The target is a type II toxin-antitoxin system YafQ family toxin from the Patescibacteria group.

Target sequence: MKTVKWRKSFKKDYNKLDNNKKRAWAAALRLLYYDPKNKKLRRHKLKGKYKGLESIDITPDLRALFFENNNKFVFYYLKNHNQLYS

Starting minibinder: MKNKIFIEMDIKTLKVVSLKPVEKEVKPPKGYNPLIFEFEDGNGYPGKIIVWQEGNYIKASLAKFDPKKEITKDQIQVAINLLLVLAEEVKAKQ

A model of the two together, with the target as the first chain:
């Protein structure tokens, strides 16, 4: 069974969200944890600047970036489309 | 001192029906598949949130690792959002 953690960078990004977006992250986390292949997540590996991390959808514009190993999901960043691809 | 907190949300109503400090950490029964979140609060003090379904409730057990540190509003808010998301999912399947 994996545990979930976040890095200080993720906590900083998370604390800036309104509660609707915080709840959206909780919903995405629940899917990732219990149904990790769910297509609503649009889960994929990142290239370039964020190589080594994966992305999941939180809202249409907001993504959570994370790393997964055998033991943990570790969340690093919350980024919108412009931040992720500019 | 609120080092450990237990929360229950009723699945049918989607309302928190209990939120209280406890002296002993409440743990899910064996064989349950809880979501376990190791969470640092806004002050950087680590703890965990454990969330699981038990009967008609979604339950959360919050604890700071350091027994001298208290559960914060940040951790309670994260736990409530997790409880609500899980309760809504379970309710939708009933």
């Amino acid at each position: 069974m994996k545990t979930v953690k976040w890095r200080k960078s993720f906590k900083k990004d998370y604390n800036k969200l309104d509660n609707n977006k915080k709840r959206a992250w909780a919903a995405a986390l629940r899917l990732l944890y219990y149904d990790p292949k769910n297509k609503k997540l649009r889960r994929h590996k990142l290239k370039g600047k964020y190589k080594g991390l994966e992305s999941i959808d939180i809202t249409p514009d907001l993504r959570a970036l994370f790393f997964e190993n055998n033991n943990k999901f570790v969340f690093y960043y919350l980024k919108n489309h412009n931040q992720l691809y500019s | 001192m609120k080092n450990k907190i237990f929360i229950e949300m009723d699945i049918k109503t989607l309302k928190v029906v209990s939120l209280k400090p406890v002296e002993k950490e409440v743990k899910p029964p064996k064989g349950y598949n809880p979501l376990i979140f190791e969470f640092e609060d806004g002050n950087g003090y680590p703890g965990k949130i454990i969330v699981w379904q038990e009967g008609n409730y979604i339950k959360a057990s919050l604890a700071k690792f350091d027994p001298k540190k208290e559960i914060t509003k940040d951790q309670i808010q994260v736990a409530i959002n997790l409880l609500l998301v899980l309760a809504e999912e379970v309710k939708a399947k009933q």

All the structures and binding effects we discuss are computed rather than measured, so they may be mistaken.

## Variant 1: L82I

Our reference, the best design so far, is initially the starting binder. We replace its helix residue L82, which rests against target A26, with isoleucine. The substitution is computed to be unfavorable. I82 only grazes target A26 and L29, and binder N81 loses its hydrogen bond to target N19. Branching nearer the backbone probably costs reach.

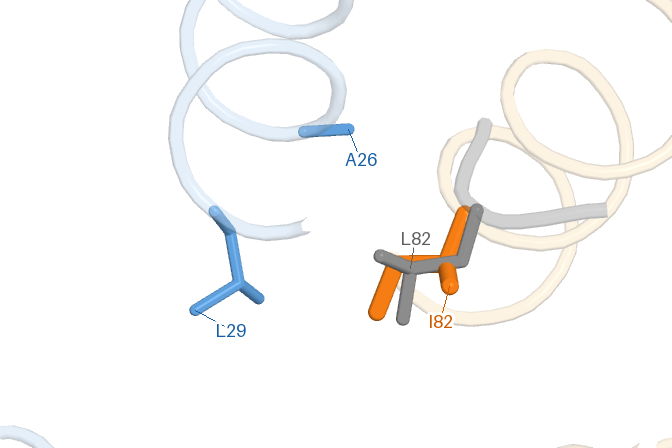
L82I beside target A26 and L29, with the old side chain gray, the new one orange and target residues blue. Here and below, any dashes link polar atoms that lie close in one sampled model; the text counts only contacts that most of the models share.

## Variant 2: L82A and E89R

Now L82 shrinks to alanine, while E89, lying against target R30, becomes arginine. This variant underperforms badly in silico, and no reliable pose emerges. Lost packing and repulsion between arginines are both plausible causes, but we cannot separate them.

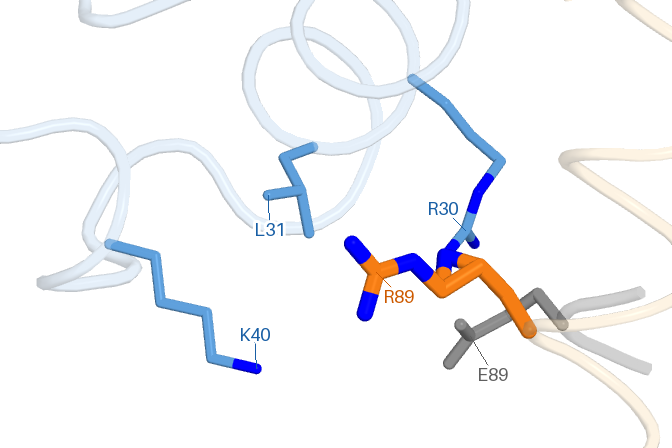
E89R with target R30, L31 and K40.

## Variant 3: V85Y

On the same helix, V85 nestles against target A26, A27 and R30. With tyrosine there, the design is expected to be a much weaker binder. Y85 hydrogen-bonds to target N19 and meets K22, R23 and A26, while binder V78 loses target Y14. The ring seems too large for the spot valine fills.

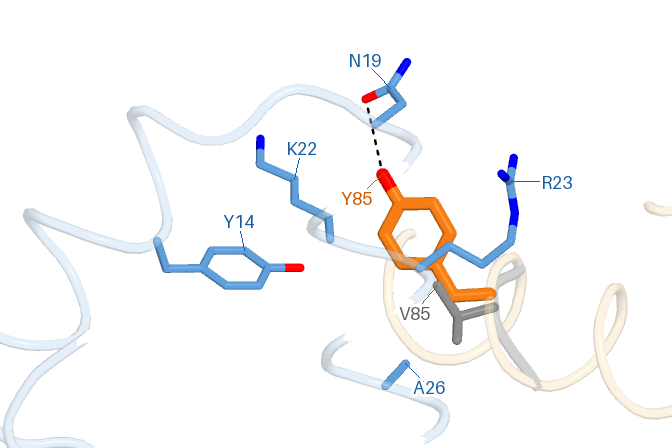
V85Y near target N19, K22, R23 and A26, with the old binder overlaid on the new pose.

## Variant 4: L82R and E89P

We return to L82 and E89, the partners of target A26 and R30, with arginine and proline respectively. The pair is far inferior by the score, and the binder cannot be placed with confidence. Arginine may bury a charge, and proline may disrupt the helix.

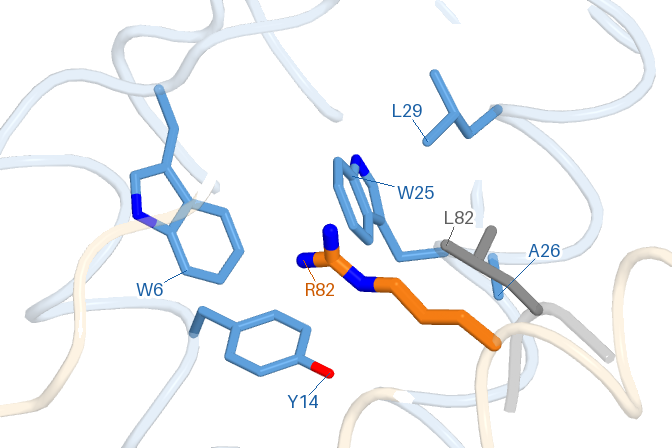
L82R overlaid on the earlier pose, among target W6, Y14, W25, A26 and L29.

## Variant 5: F37L and N81D

Strand residue F37, touching target V4, K5, W6 and W25, becomes leucine. N81, which hydrogen-bonds to target N19 and leans on R23, becomes aspartate. Together they are computed to be unfavorable. L37 reaches only target V4 and Y33, and D81 keeps target R23 but drops the hydrogen bond. Either loss could be responsible.

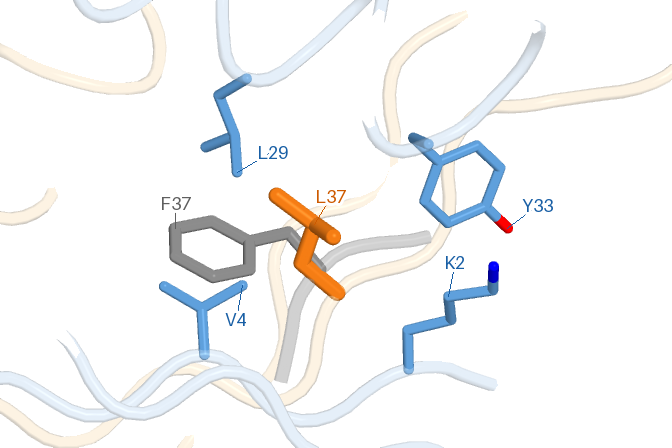
F37L near target K2, V4, L29 and Y33, with the old binder overlaid on the new pose.

## Variant 6: V51W

On another strand, V51 just brushes target Y34. Tryptophan here underperforms by a wide margin in silico. It makes no better contact with that tyrosine, while binder I36 and F37 lose target T3 and K5, respectively. Despite some new contacts elsewhere, its bulk may disturb the strand's seating.

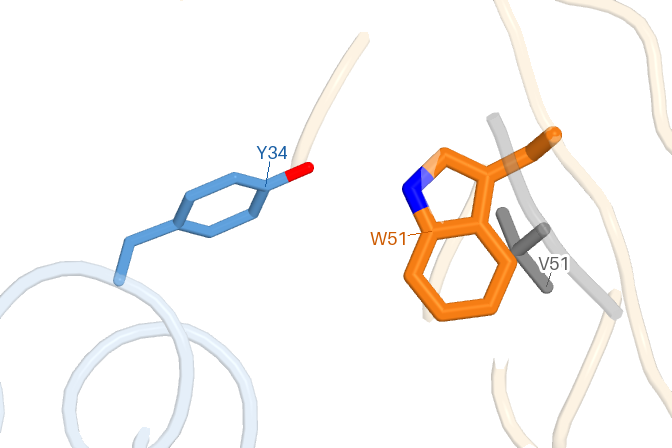
V51W beside target Y34.

## Variant 7: V85Y and K93R

Tyrosine again replaces V85 against target A26, A27 and R30, and arginine replaces K93, near the likewise positive target R30. We get a design expected to be a weaker binder. Y85 lies against target K22, R23 and A26, and R93 retains the like-charge pairing. The penalty is milder than for V85Y alone, though the contacts don't clearly say why.

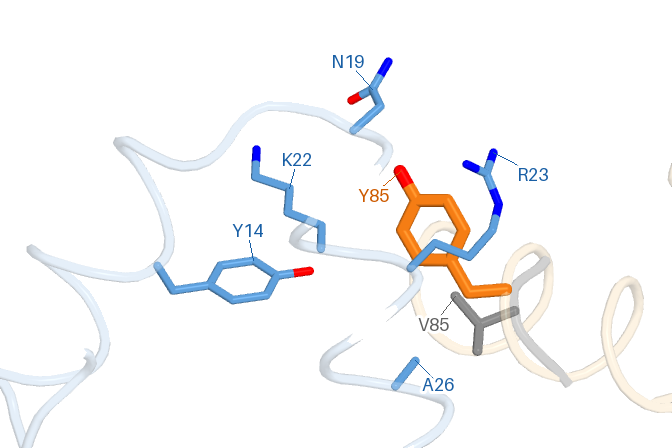
V85Y with target K22, R23 and A26, the old binder superimposed on the new pose.

## Variant 8: Y32E and L35V

Loop residue Y32, skimming target M1, becomes glutamate. Valine replaces L35, which sits against target Y33 and Y34 and makes a backbone hydrogen bond to the latter. By the score, the variant is inferior. The binder shifts, E32 finds no lasting partner, and V35 touches target R30 and Y34 without that bond. The shorter side chain may be at fault, but Y32E could contribute.

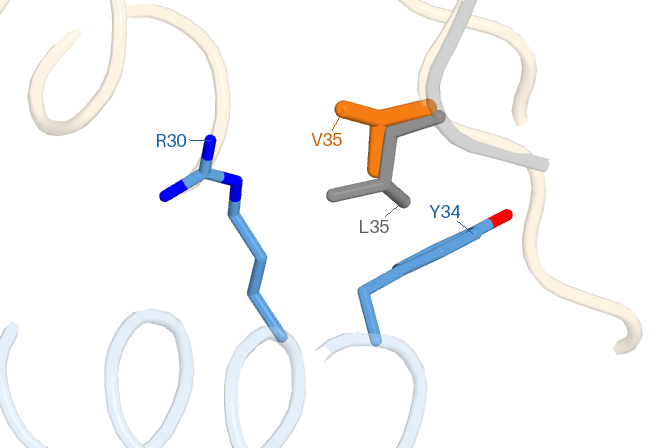
L35V near target R30 and Y34, with the old binder overlaid on the new pose.

## Variant 9: N33K and V90I

Loop residue N33, whose backbone hydrogen-bonds to target Y34, becomes lysine. Helix residue V90, with no persistent target contact, becomes isoleucine. This pair outperforms the reference in silico, and we carry both forward. Neither new residue steadily touches the target. Instead the pose shifts: binder F37 gains target L29 and R30, while binder L35 loses target Y33. The benefit appears indirect, and we cannot assign it to either substitution.

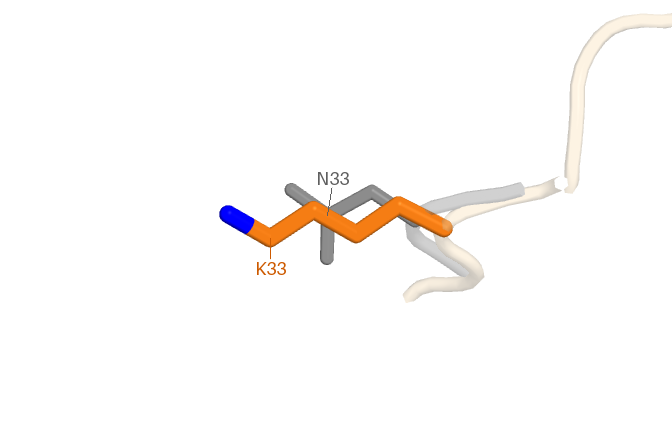
N33K, with the old binder overlaid on the new pose and no target residue near enough to draw.

## Variant 10: E40M and D74K

In our new reference, E40 pairs its backbone with target V4, touches T3 and K5, and forms a salt bridge with target K72. Helix residue D74 meets target W6 and bridges to K11. Changing them to methionine and lysine, respectively, is computed to be strongly unfavorable. The binder docks differently, with neither residue holding a contact. Removing two acids facing target lysines, and adding a positive charge, probably spoils the electrostatic match.

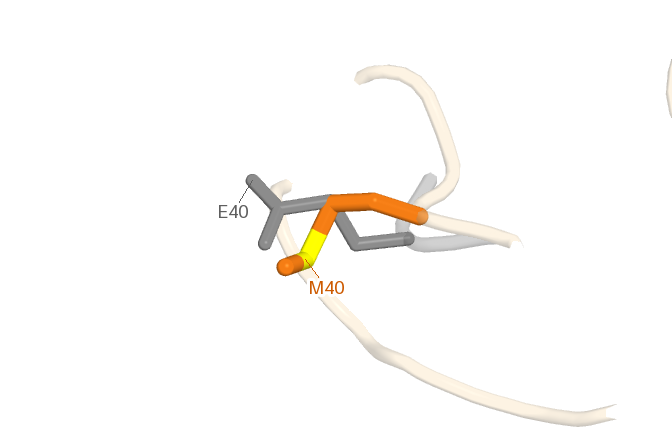
E40M, with the old binder overlaid on the new pose and no target residue within drawing range.

## Variant 11: L35M

L35 now rests only on target Y34. With methionine in its place, the design is expected to be a stronger binder and becomes the reference. M35 spans target R30, Y33 and Y34. Binder I36 moves its backbone hydrogen bond from target Y34 to Y33, and binder F37 trades target R30 and Y34 for K2 and V4. A longer, flexible hydrophobic chain seems to fit this patch better.

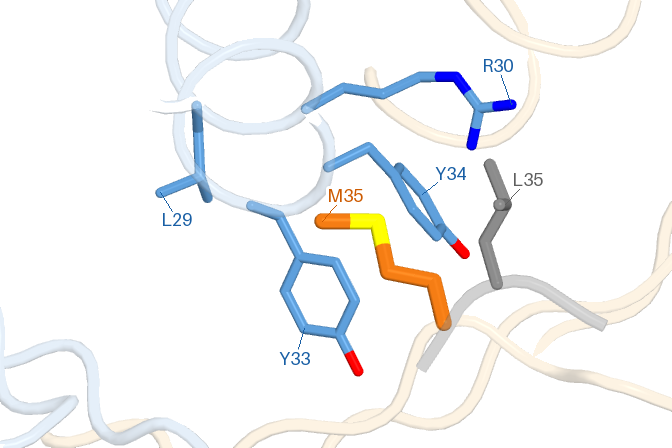
L35M among target L29, R30, Y33 and Y34.

## Variant 12: D74Q and E89Y

D74, touching target W6 and salt-bridged to K11, becomes glutamine. E89, now salt-bridged to target R30, becomes tyrosine. The result is greatly inferior by the score. Q74 merely grazes target N15, and Y89 lies against target R30 without the charge pairing. Losing the bridges is the likely cause, though their individual importance is unresolved.

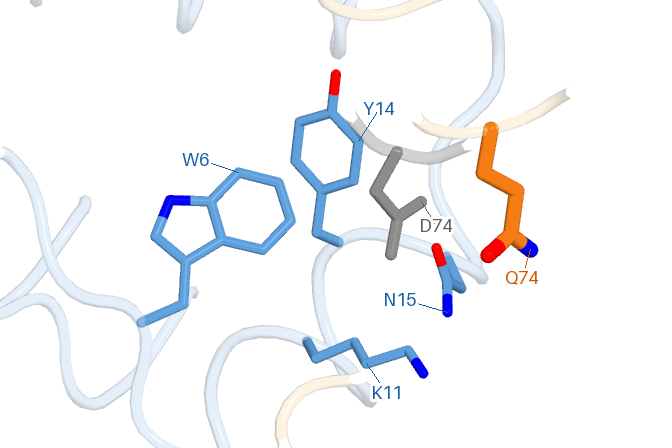
D74Q with target W6, K11, Y14 and N15.

## Variant 13: E88D

E88 has only glancing contact with target R23 in this reference. Shortening it to aspartate is computed to be roughly neutral, so we keep glutamate. D88 has no stable target contact, suggesting that this position contributes little in the current pose.

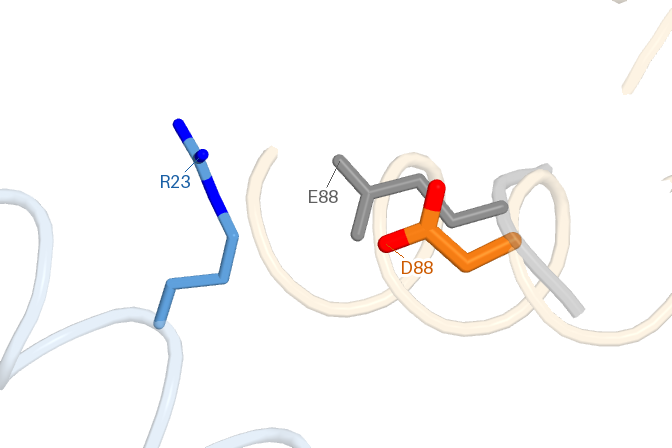
E88D beside target R23.

## Variant 14: N43R and V85I

Loop residue N43, brushing target K11, becomes arginine, and V85, against target A26 and A27, becomes isoleucine. In silico, the variant underperforms severely. The pose shifts, R43 finds no steady partner, and I85 moves to target K22 and R23. As with tyrosine, extra bulk at position 85 may fit poorly, although arginine near a target lysine could also hurt.

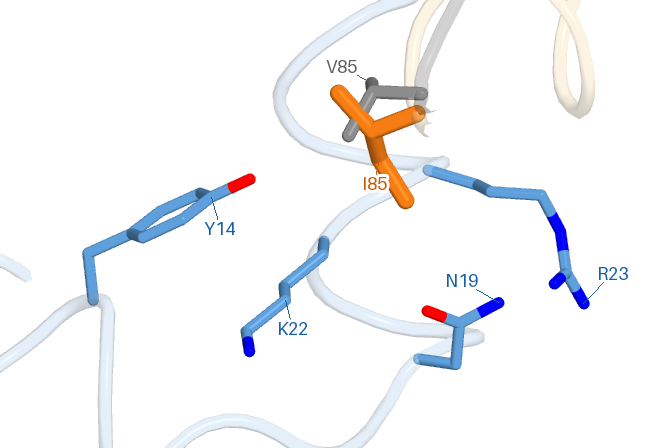
V85I near target Y14, N19, K22 and R23, with the old binder overlaid on the new pose.

## Variant 15: K48L

Strand residue K48 lies against target M1. The leucine variant is expected to be a far weaker binder. L48 scarcely reaches that methionine, binder E38 loses its backbone pairing with target K2, and binder D41 loses its salt bridge to target K11. Lysine's long chain may help hold the target's N-terminal end in place.

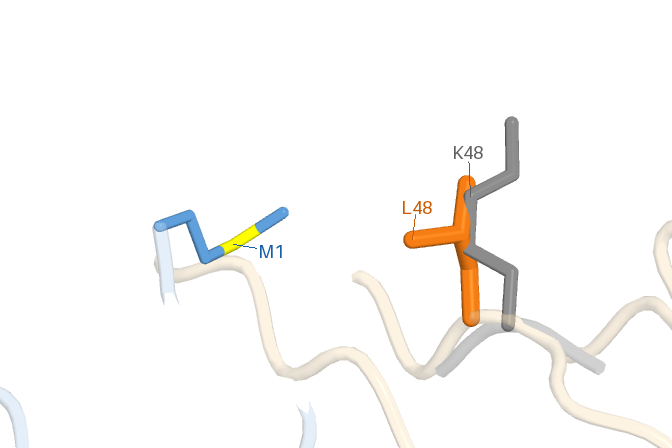
K48L beside target M1.

## Variant 16: E40Y and E88Q

E40, touching target K5 and backbone-paired with V4 and W6, becomes tyrosine. E88, at the edge of target R23, becomes glutamine. By the score it is about a tie, and the reference stays. Y40 preserves its predecessor's contacts and adds target T3, while Q88 remains marginal. However, binder D41 and G42 lose contacts with target W6, and D41 its bridge to target K11, so gains and losses may cancel.

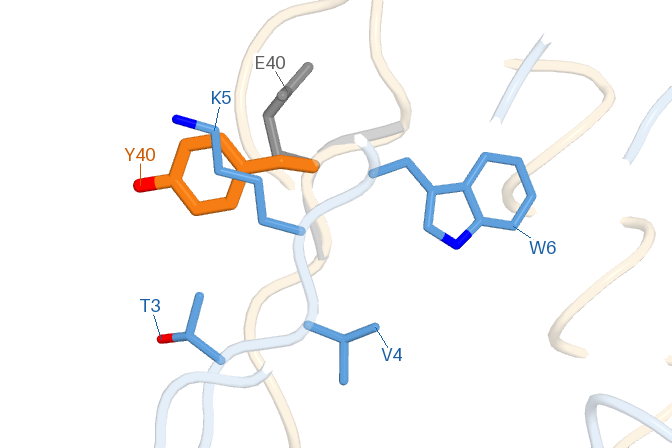
E40Y along target T3, V4, K5 and W6.

## What this target wants

The best design overall is variant 11, carrying N33K, L35M and V90I. It is far superior to the start by the score, with a confidently predicted interface.

Final sequence: MKNKIFIEMDIKTLKVVSLKPVEKEVKPPKGYKPMIFEFEDGNGYPGKIIVWQEGNYIKASLAKFDPKKEITKDQIQVAINLLLVLAEEIKAKQ

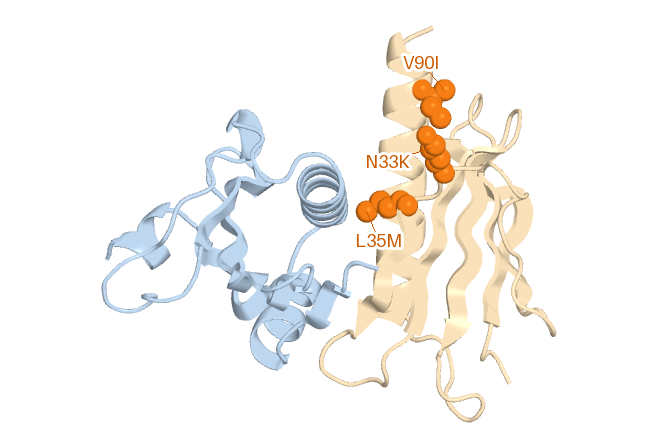
The final complex, with the target pale blue, the binder pale orange and side chains that differ from the start as orange spheres.

The predictions favor a binder strand and adjoining loop whose backbone, at positions 38, 40 and 42, pairs with target K2, V4 and W6. Hydrophobic I36, F37 and F39 support that pairing, flexible M35 covers target R30, Y33 and Y34, and long K48 reaches target M1. Position 40 appears to tolerate tyrosine while its backbone bonds survive.

On the binder helix, they favor leucine at 82 against target A26 and compact valine at 85 over target A26 and A27. Acids at 74 and 89 complement target K11 and R30, though that evidence comes from paired substitutions. Position 88 looks permissive.

The predictions argue against enlarging binder position 85, placing tryptophan at 51, swapping L82 for isoleucine or K48 for leucine, and removing or reversing the helix's salt-bridging charges.